# Shaping a minibinder for an FHA domain-containing protein from Hexamita inflata

Let's begin with the surface our binder covers: a patch of strands and loops on an FHA domain-containing protein from Hexamita inflata. Small and hydrophobic side chains lie on the strands, next to a loop bearing a phenylalanine, a proline and several charges.

The target sequence, possibly one domain of the protein, is: MLCSLTSTAPPLKINVLHTPFTIGSSAESSLQLSSQLEPVHFAIIQEGNQFFLASNAQVIVDGVIIDRFTPRIIIQNGSQINFGEFEFVFNSTGTGKMKDARETVHLRYQMVCKSLE

Our starting minibinder has 74 residues: MSDKEEIKKLKKILRKLEKKLDKKIDKIRKKQGGSKKYYAPYNPDDPDYWDWFNLSQIYAKLKIKLEKLEKKLQ

The predicted pose of the binder on its target:
Amino acid sequence: MLCSLTSTAPPLKINVLHTPFTIGSSAESSLQLSSQLEPVHFAIIQEGNQFFLASNAQVIVDGVIIDRFTPRIIIQNGSQINFGEFEFVFNSTGTGKMKDARETVHLRYQMVCKSLE
Amino acid sequence: MSDKEEIKKLKKILRKLEKKLDKKIDKIRKKQGGSKKYYAPYNPDDPDYWDWFNLSQIYAKLKIKLEKLEKKLQ
Repeated sequence: MLCSLTSTAPPLKINVLHTPFTIGSSAESSLQLSSQLEPVHFAIIQEGNQFFLASNAQVIVDGVIIDRFTPRIIIQNGSQINFGEFEFVFNSTGTGKMKDARETVHLRYQMVCKSLE
Repeated sequence: MSDKEEIKKLKKILRKLEKKLDKKIDKIRKKQGGSKKYYAPYNPDDPDYWDWFNLSQIYAKLKIKLEKLEKKLQ
């Protein structure tokens, strides 16, 4: 299973190597981004052959606004995920189950932040 | 009723729903040992999850209505 989040502005590719895959401002998230996000802003979750996005804060998924008060939403290859200053596309190809979150390597978005300055 | 008055009423209703939704989430999470997860629960075998889900659908519709009204006034 190959999963990624891609963006064109800023140009980014982030491999999603496990689920739950969390994105937020805290180091506890799988991907740490801008301090303007919630500590754990949202998560990408795989259950069976389906991917879901569950959010703690406002995220726009394919034009639908979700937050901590709304149910998780199905995402698929090509789903557009917008939050804060970021506009990502979710990509998924292949079959199989991702690694357990306990094997998680925390990613830090440092190179792109420096290039945007 | 003016759009500004309707916006004020919707914001009040949404704040009340947010409190109810938070209480329902807490009830679901207590059954799971009080896990500190920051995103919406999922447990289709728990009737309390569906109670939360149904209320969250109403909240989502009202939130969209509010956003359309605010956009209209900008």

The binder's two helices meet the target loop running from D67 to R72, while the binder's connecting loop reaches across to target V40, A43, I45, A54 and S55. Each variant is made from the best design so far and compared with it. All the structures and binding effects we'll discuss come from computation rather than experiment.

## 1. A60R

A60R, in the binder's second helix, is predicted to boost binding. Alanine has no lasting contact with the target, whereas arginine hydrogen-bonds to the backbone of target I65. Its long reach and hydrogen-bond donors plausibly explain the gain, and we carry it forward.

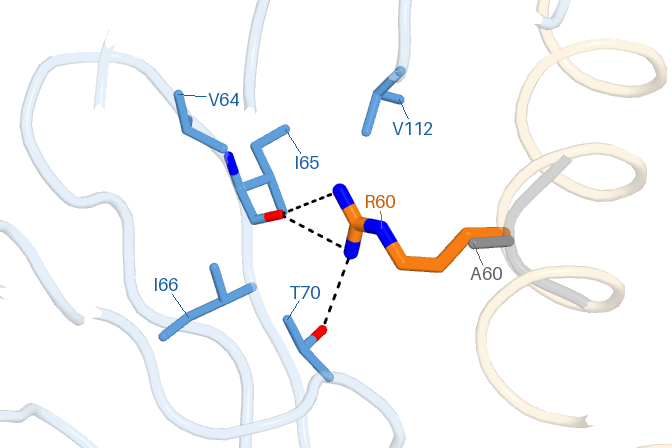
A60R near target I65, I66 and T70, with the old side chain gray, the new one orange and target residues blue. Only one of the repeated predictions is pictured each time, with dashes for its possible hydrogen bonds; only those that persist from model to model count as bonds in the text.

## 2. Y42D and Y59V

With Y42D in the binder's loop and Y59V in its second helix, the modelled interaction gets much weaker. The tyrosines lie against target R72 and F69, respectively, and the variant cannot be placed reliably. Losing two broad rings may leave too little contact surface, but we cannot separate their effects. Both tyrosines stay.

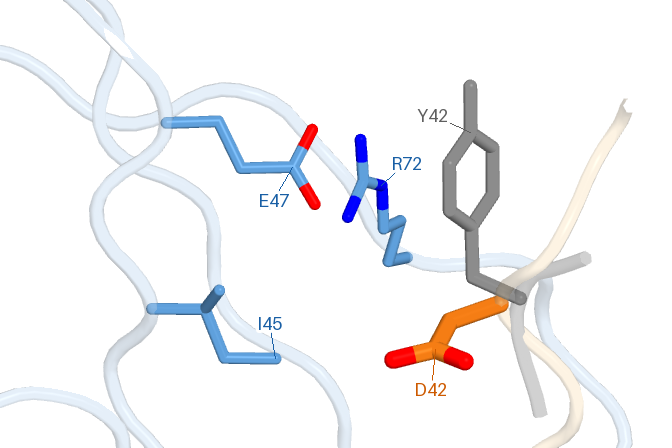
Y42D, overlaid on the earlier design's pose, beside target I45, E47 and R72.

## 3. Y38E and Q57F

Pairing Y38E in the loop with Q57F in the second helix is predicted to diminish binding sharply. Beforehand, binder Y38 rests on target V40, and binder Q57 only grazes target P71. Afterward, the binding arrangement is uncertain. A charged glutamate may suit valine poorly, though either replacement could be responsible, and we keep neither.

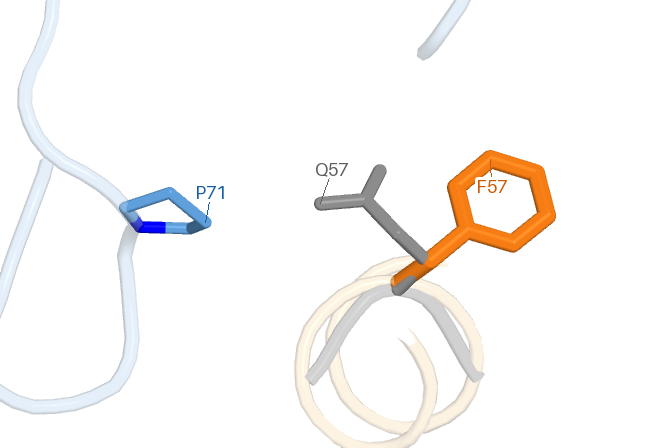
Q57F, superimposed on the earlier design's pose, near target P71.

## 4. E67I

Next comes E67I, farther along the second helix, and predicted binding is essentially unchanged. Neither glutamate nor isoleucine holds a contact with the target, which probably explains why removing the charge matters so little. The best design so far still carries only A60R.

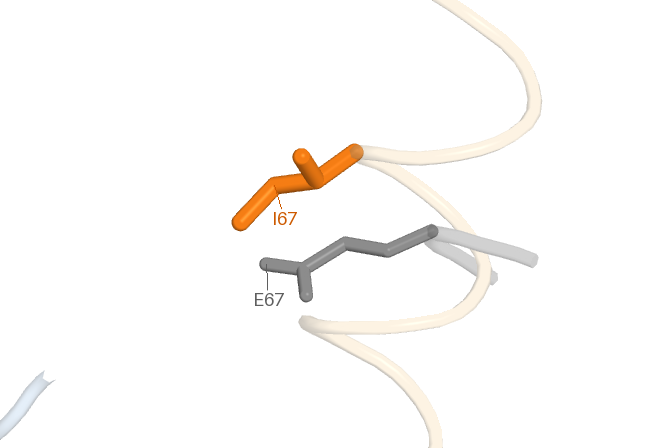
E67I, with no target residue near enough to draw.

## 5. E18T and L21F

In the first helix, E18T and L21F together make the modelled interaction far weaker. Both original side chains press against target F69, and the variant has no dependable pose. Threonine may be too short, or phenylalanine too bulky, to preserve the fit around that ring. We set the pair aside.

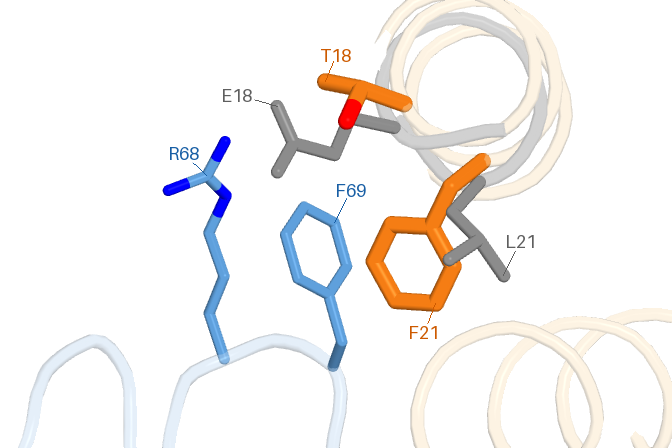
L21F and E18T, laid onto the earlier design's pose, beside target R68 and F69.

## 6. Y39W and Y42L

The loop replacements Y39W and Y42L are predicted to diminish binding greatly. In the best design so far, binder Y39 covers target A43, A54 and S55, while binder Y42 lies against target R72. No trustworthy placement emerges for the variant, so we drop it. Both new side chains are hydrophobic, which suggests that shape also matters at one or both positions.

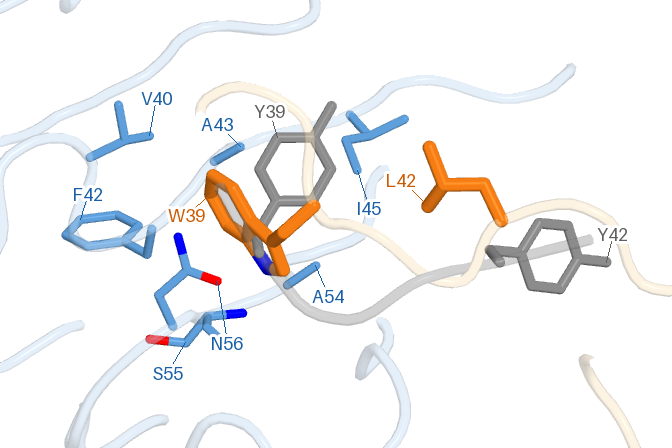
Y39W and Y42L, with target residues including A43, I45, A54 and S55.

## 7. W52F, Y59R and K63L

Now the second helix takes W52F, Y59R and K63L, and the modelled interaction gets much stronger. Binder F52 touches target F69 and P71, as the tryptophan does. Binder R59 preserves the tyrosine's contact with target F69 and adds a salt bridge to target D67. Binder position 63 has no persistent contact either way.

Elsewhere, binder I25 settles against target R68, and binder Y39 gains a backbone hydrogen bond to target N56, while the backbone bond between binder A40 and target S55 disappears. The salt bridge is an attractive explanation, since arginine can serve an acid and an aromatic ring at once, but this variant does not isolate it. All three replacements go forward.

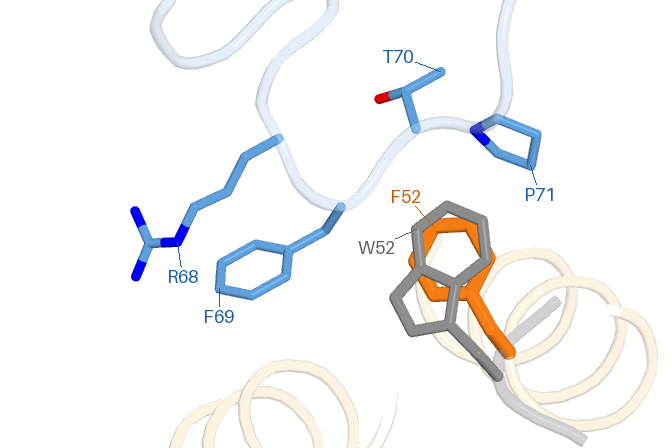
W52F beside target R68, F69, T70 and P71.

## 8. D22E, Y38E and Y39L

Combining D22E in the first helix with Y38E and Y39L in the loop is predicted to diminish binding. Binder E22 keeps the salt bridge to target R68 but loses contact with F69, and binder E38 gives up the tyrosine's light touch on target V40 and N56. Binder I25 also leaves target R68.

Binder L39 still covers target A43, A54 and S55 and also lies against F42 and N56, but the backbone hydrogen bond to N56 is gone. Several small losses may add up here, and we retain none of these replacements.

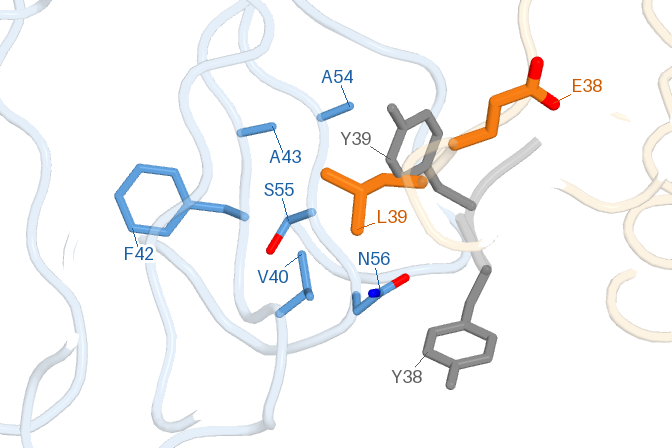
Y39L and Y38E, with target V40, F42, A43, A54, S55 and N56.

## 9. D22E and Y39I

When D22E comes with Y39I instead, the modelled interaction gets weaker. Binder E22 preserves both the salt bridge to target R68 and the contact with F69. Binder I39 meets target S55 and N56 and keeps the backbone hydrogen bond, but no longer covers A43 or A54. The binder shifts, and its I25 loses target R68. Perhaps branched isoleucine cannot span the strands as tyrosine does, although D22E may contribute too. We leave both behind.

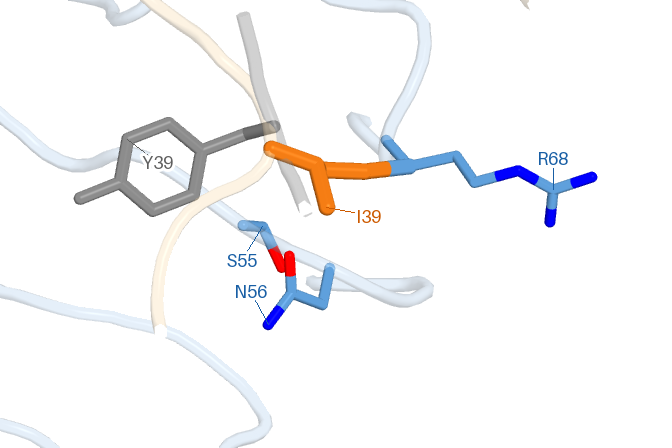
Y39I near target S55, N56 and R68, with the old binder overlaid on the new pose.

## 10. R59K

On its own, R59K in the second helix is predicted to diminish binding severely. Arginine forms a salt bridge with target D67 while lying against F69; with lysine, the complex has no reliable arrangement. Positive charge alone therefore seems insufficient. Arginine's flat tip, like the earlier tyrosine ring, may fit target F69 better than lysine's small amino group. Arginine stays.

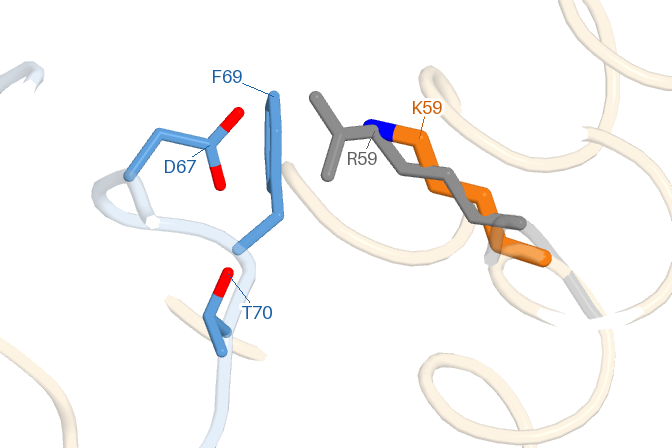
R59K with target D67, F69 and T70.

## 11. R59N

At the same position, R59N makes the modelled interaction much weaker. We cannot place this variant with confidence, so its contacts are unknown. Asparagine is short and neutral: it cannot form the salt bridge to target D67 and probably offers F69 too little surface. Again we keep arginine.

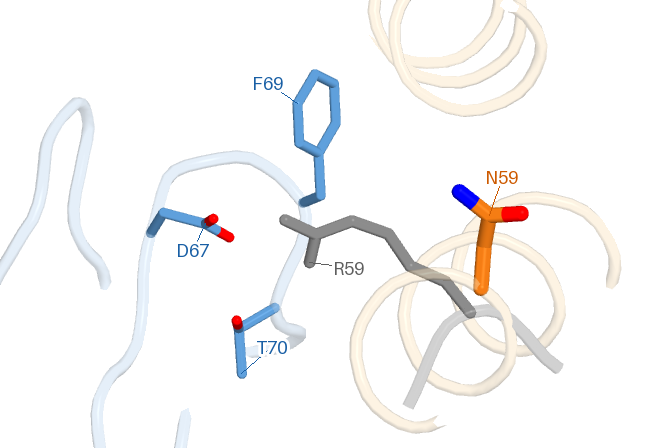
R59N, overlaid on the earlier design's pose, near target D67, F69 and T70.

## 12. Y39D

Back in the binder's loop, Y39D is predicted to diminish binding. Tyrosine covers target A43, A54 and S55 and makes a backbone hydrogen bond to N56, whereas aspartate finds no stable partner. Binder I25 loses target R68 as well. This single replacement suggests that a short, charged side chain is poorly suited to the largely nonpolar patch, and tyrosine remains.

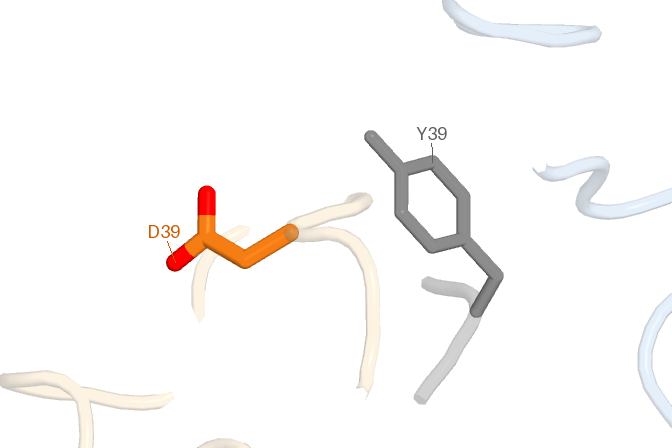
Y39D, with the old binder laid onto the new pose and no target residue close enough to show.

## 13. L21Q and K37N

With L21Q in the first helix and K37N in the loop, the modelled interaction gets stronger. Binder Q21 keeps leucine's contact with target F69 and adds a hydrogen bond to that residue's backbone. Binder position 37 just brushes target N56, before and after.

Binder A40 regains its backbone bond with target S55 and leans on R68. Meanwhile, binder I25 leaves target R68 and F69, and binder Y39 loses its backbone bond to target N56. Glutamine's ability to pack and hydrogen-bond together may help, but so may the altered loop contacts. We carry both replacements forward.

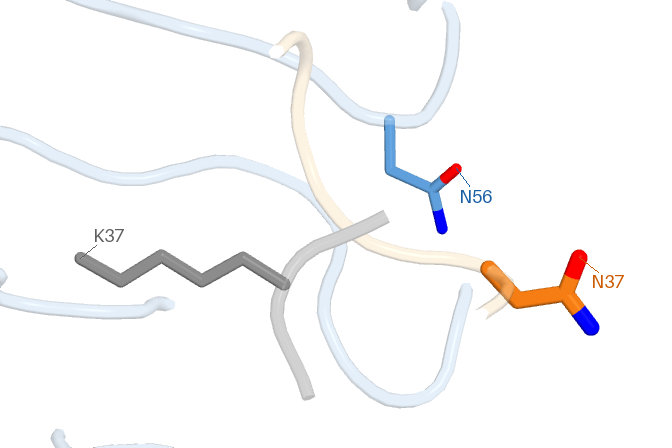
K37N near target N56, with the old binder superimposed on the new pose.

## 14. S56N

The second-helix replacement S56N is predicted to diminish binding. The binder's serine sits against target P71; asparagine touches both P71 and F69, while binder A40 loses target R68. The larger side chain may disturb the fit elsewhere, so an added contact need not be a gain. We stay with serine.

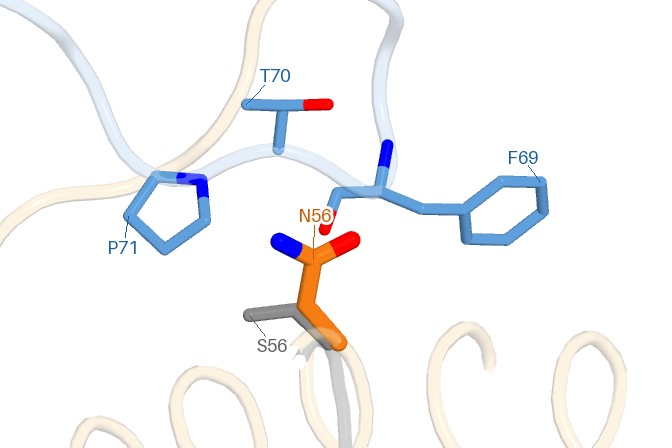
Binder S56N beside target F69, T70 and P71, with the old binder overlaid on the new pose.

## 15. F52Y and S56E

Put F52Y and S56E into the second helix, and the modelled interaction becomes far weaker. Binder F52 and S56 both meet target P71, and F52 also touches target F69. The variant yields no convincing pose. An extra hydroxyl or a larger, charged side chain could be hard to accommodate against those nonpolar rings, but we cannot tell which matters. Neither is kept.

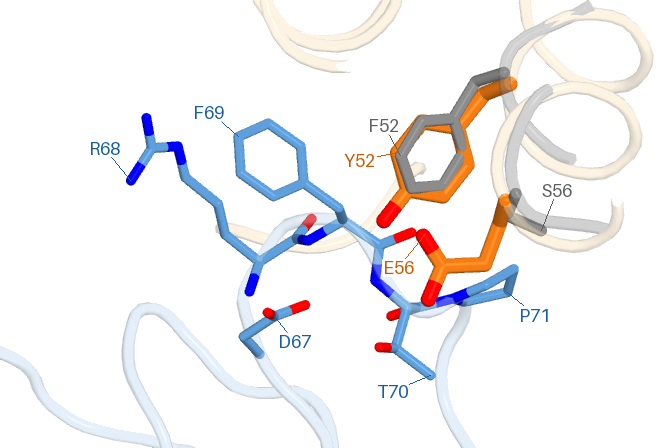
F52Y and S56E, laid onto the earlier design's pose, along target D67 through P71.

## 16. N37F, A40D and R59W

N37F and A40D in the loop, together with R59W in the second helix, are predicted to diminish binding greatly. Binder F37 meets target E28 instead of skimming N56. Binder D40 trades alanine's backbone bond with target S55 and contact with R68 for contacts with I45 and A54 and a salt bridge to R72. Binder W59 touches target D67 and F69 but cannot form arginine's salt bridge.

New hydrogen bonds join binder S56 to the backbone of target F69, and binder R60 to target T70 and the I65 backbone. Binder Y39, however, loses target A54 and S55. The losses may outweigh the gains, though the contacts alone do not explain so large a drop. We discard this variant.

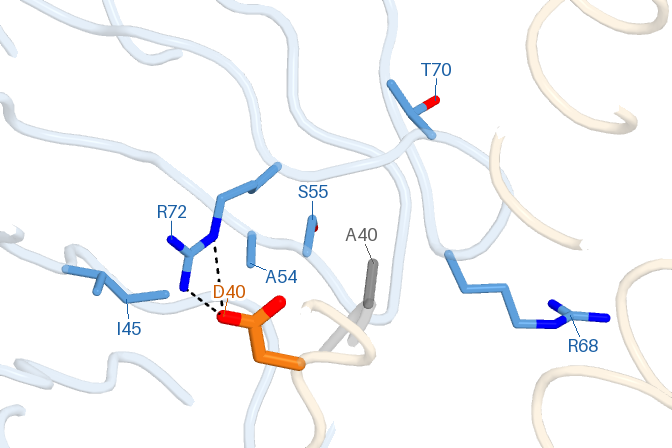
A40D with target I45, A54, S55, R68, T70 and R72.

## What this target wants from a binder

The best design overall carries L21Q, K37N, W52F, Y59R, A60R and K63L. Its interface is confidently modelled, and its predicted binding is much stronger than that of the starting design.

Its sequence is: MSDKEEIKKLKKILRKLEKKQDKKIDKIRKKQGGSKNYYAPYNPDDPDYWDFFNLSQIRRKLLIKLEKLEKKLQ

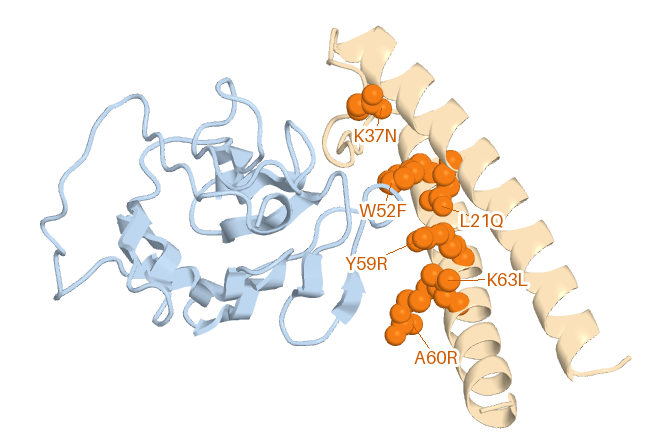
The whole final complex, with the target pale blue, the binder pale orange and side chains that differ from the start as orange spheres.

The predictions favor surrounding target F69 and P71. Binder E18, Q21, D22, F52 and R59 gather around the phenylalanine, while aromatic F52 and F53 and small S56 meet the proline. Polar partners complete the fit: binder R59 pairs with target D67, binder D22 pairs with target R68, and binder Q21 bonds to the target backbone. Arginine at binder position 60 is favored when introduced, although its bond to target I65 is not among the final contacts.

In the binder's loop, the predictions favor Y39 across the target's strands, flanked by Y38 on target V40 and Y42 on target R72, with binder A40 bonding backbone to backbone with target S55.

The clearest things to avoid, each computed as a single replacement, are lysine or asparagine at binder position 59, aspartate at 39 and asparagine at 56. Other warnings are less specific because the replacements come in groups, but every variant that replaces a loop tyrosine is predicted to bind more weakly.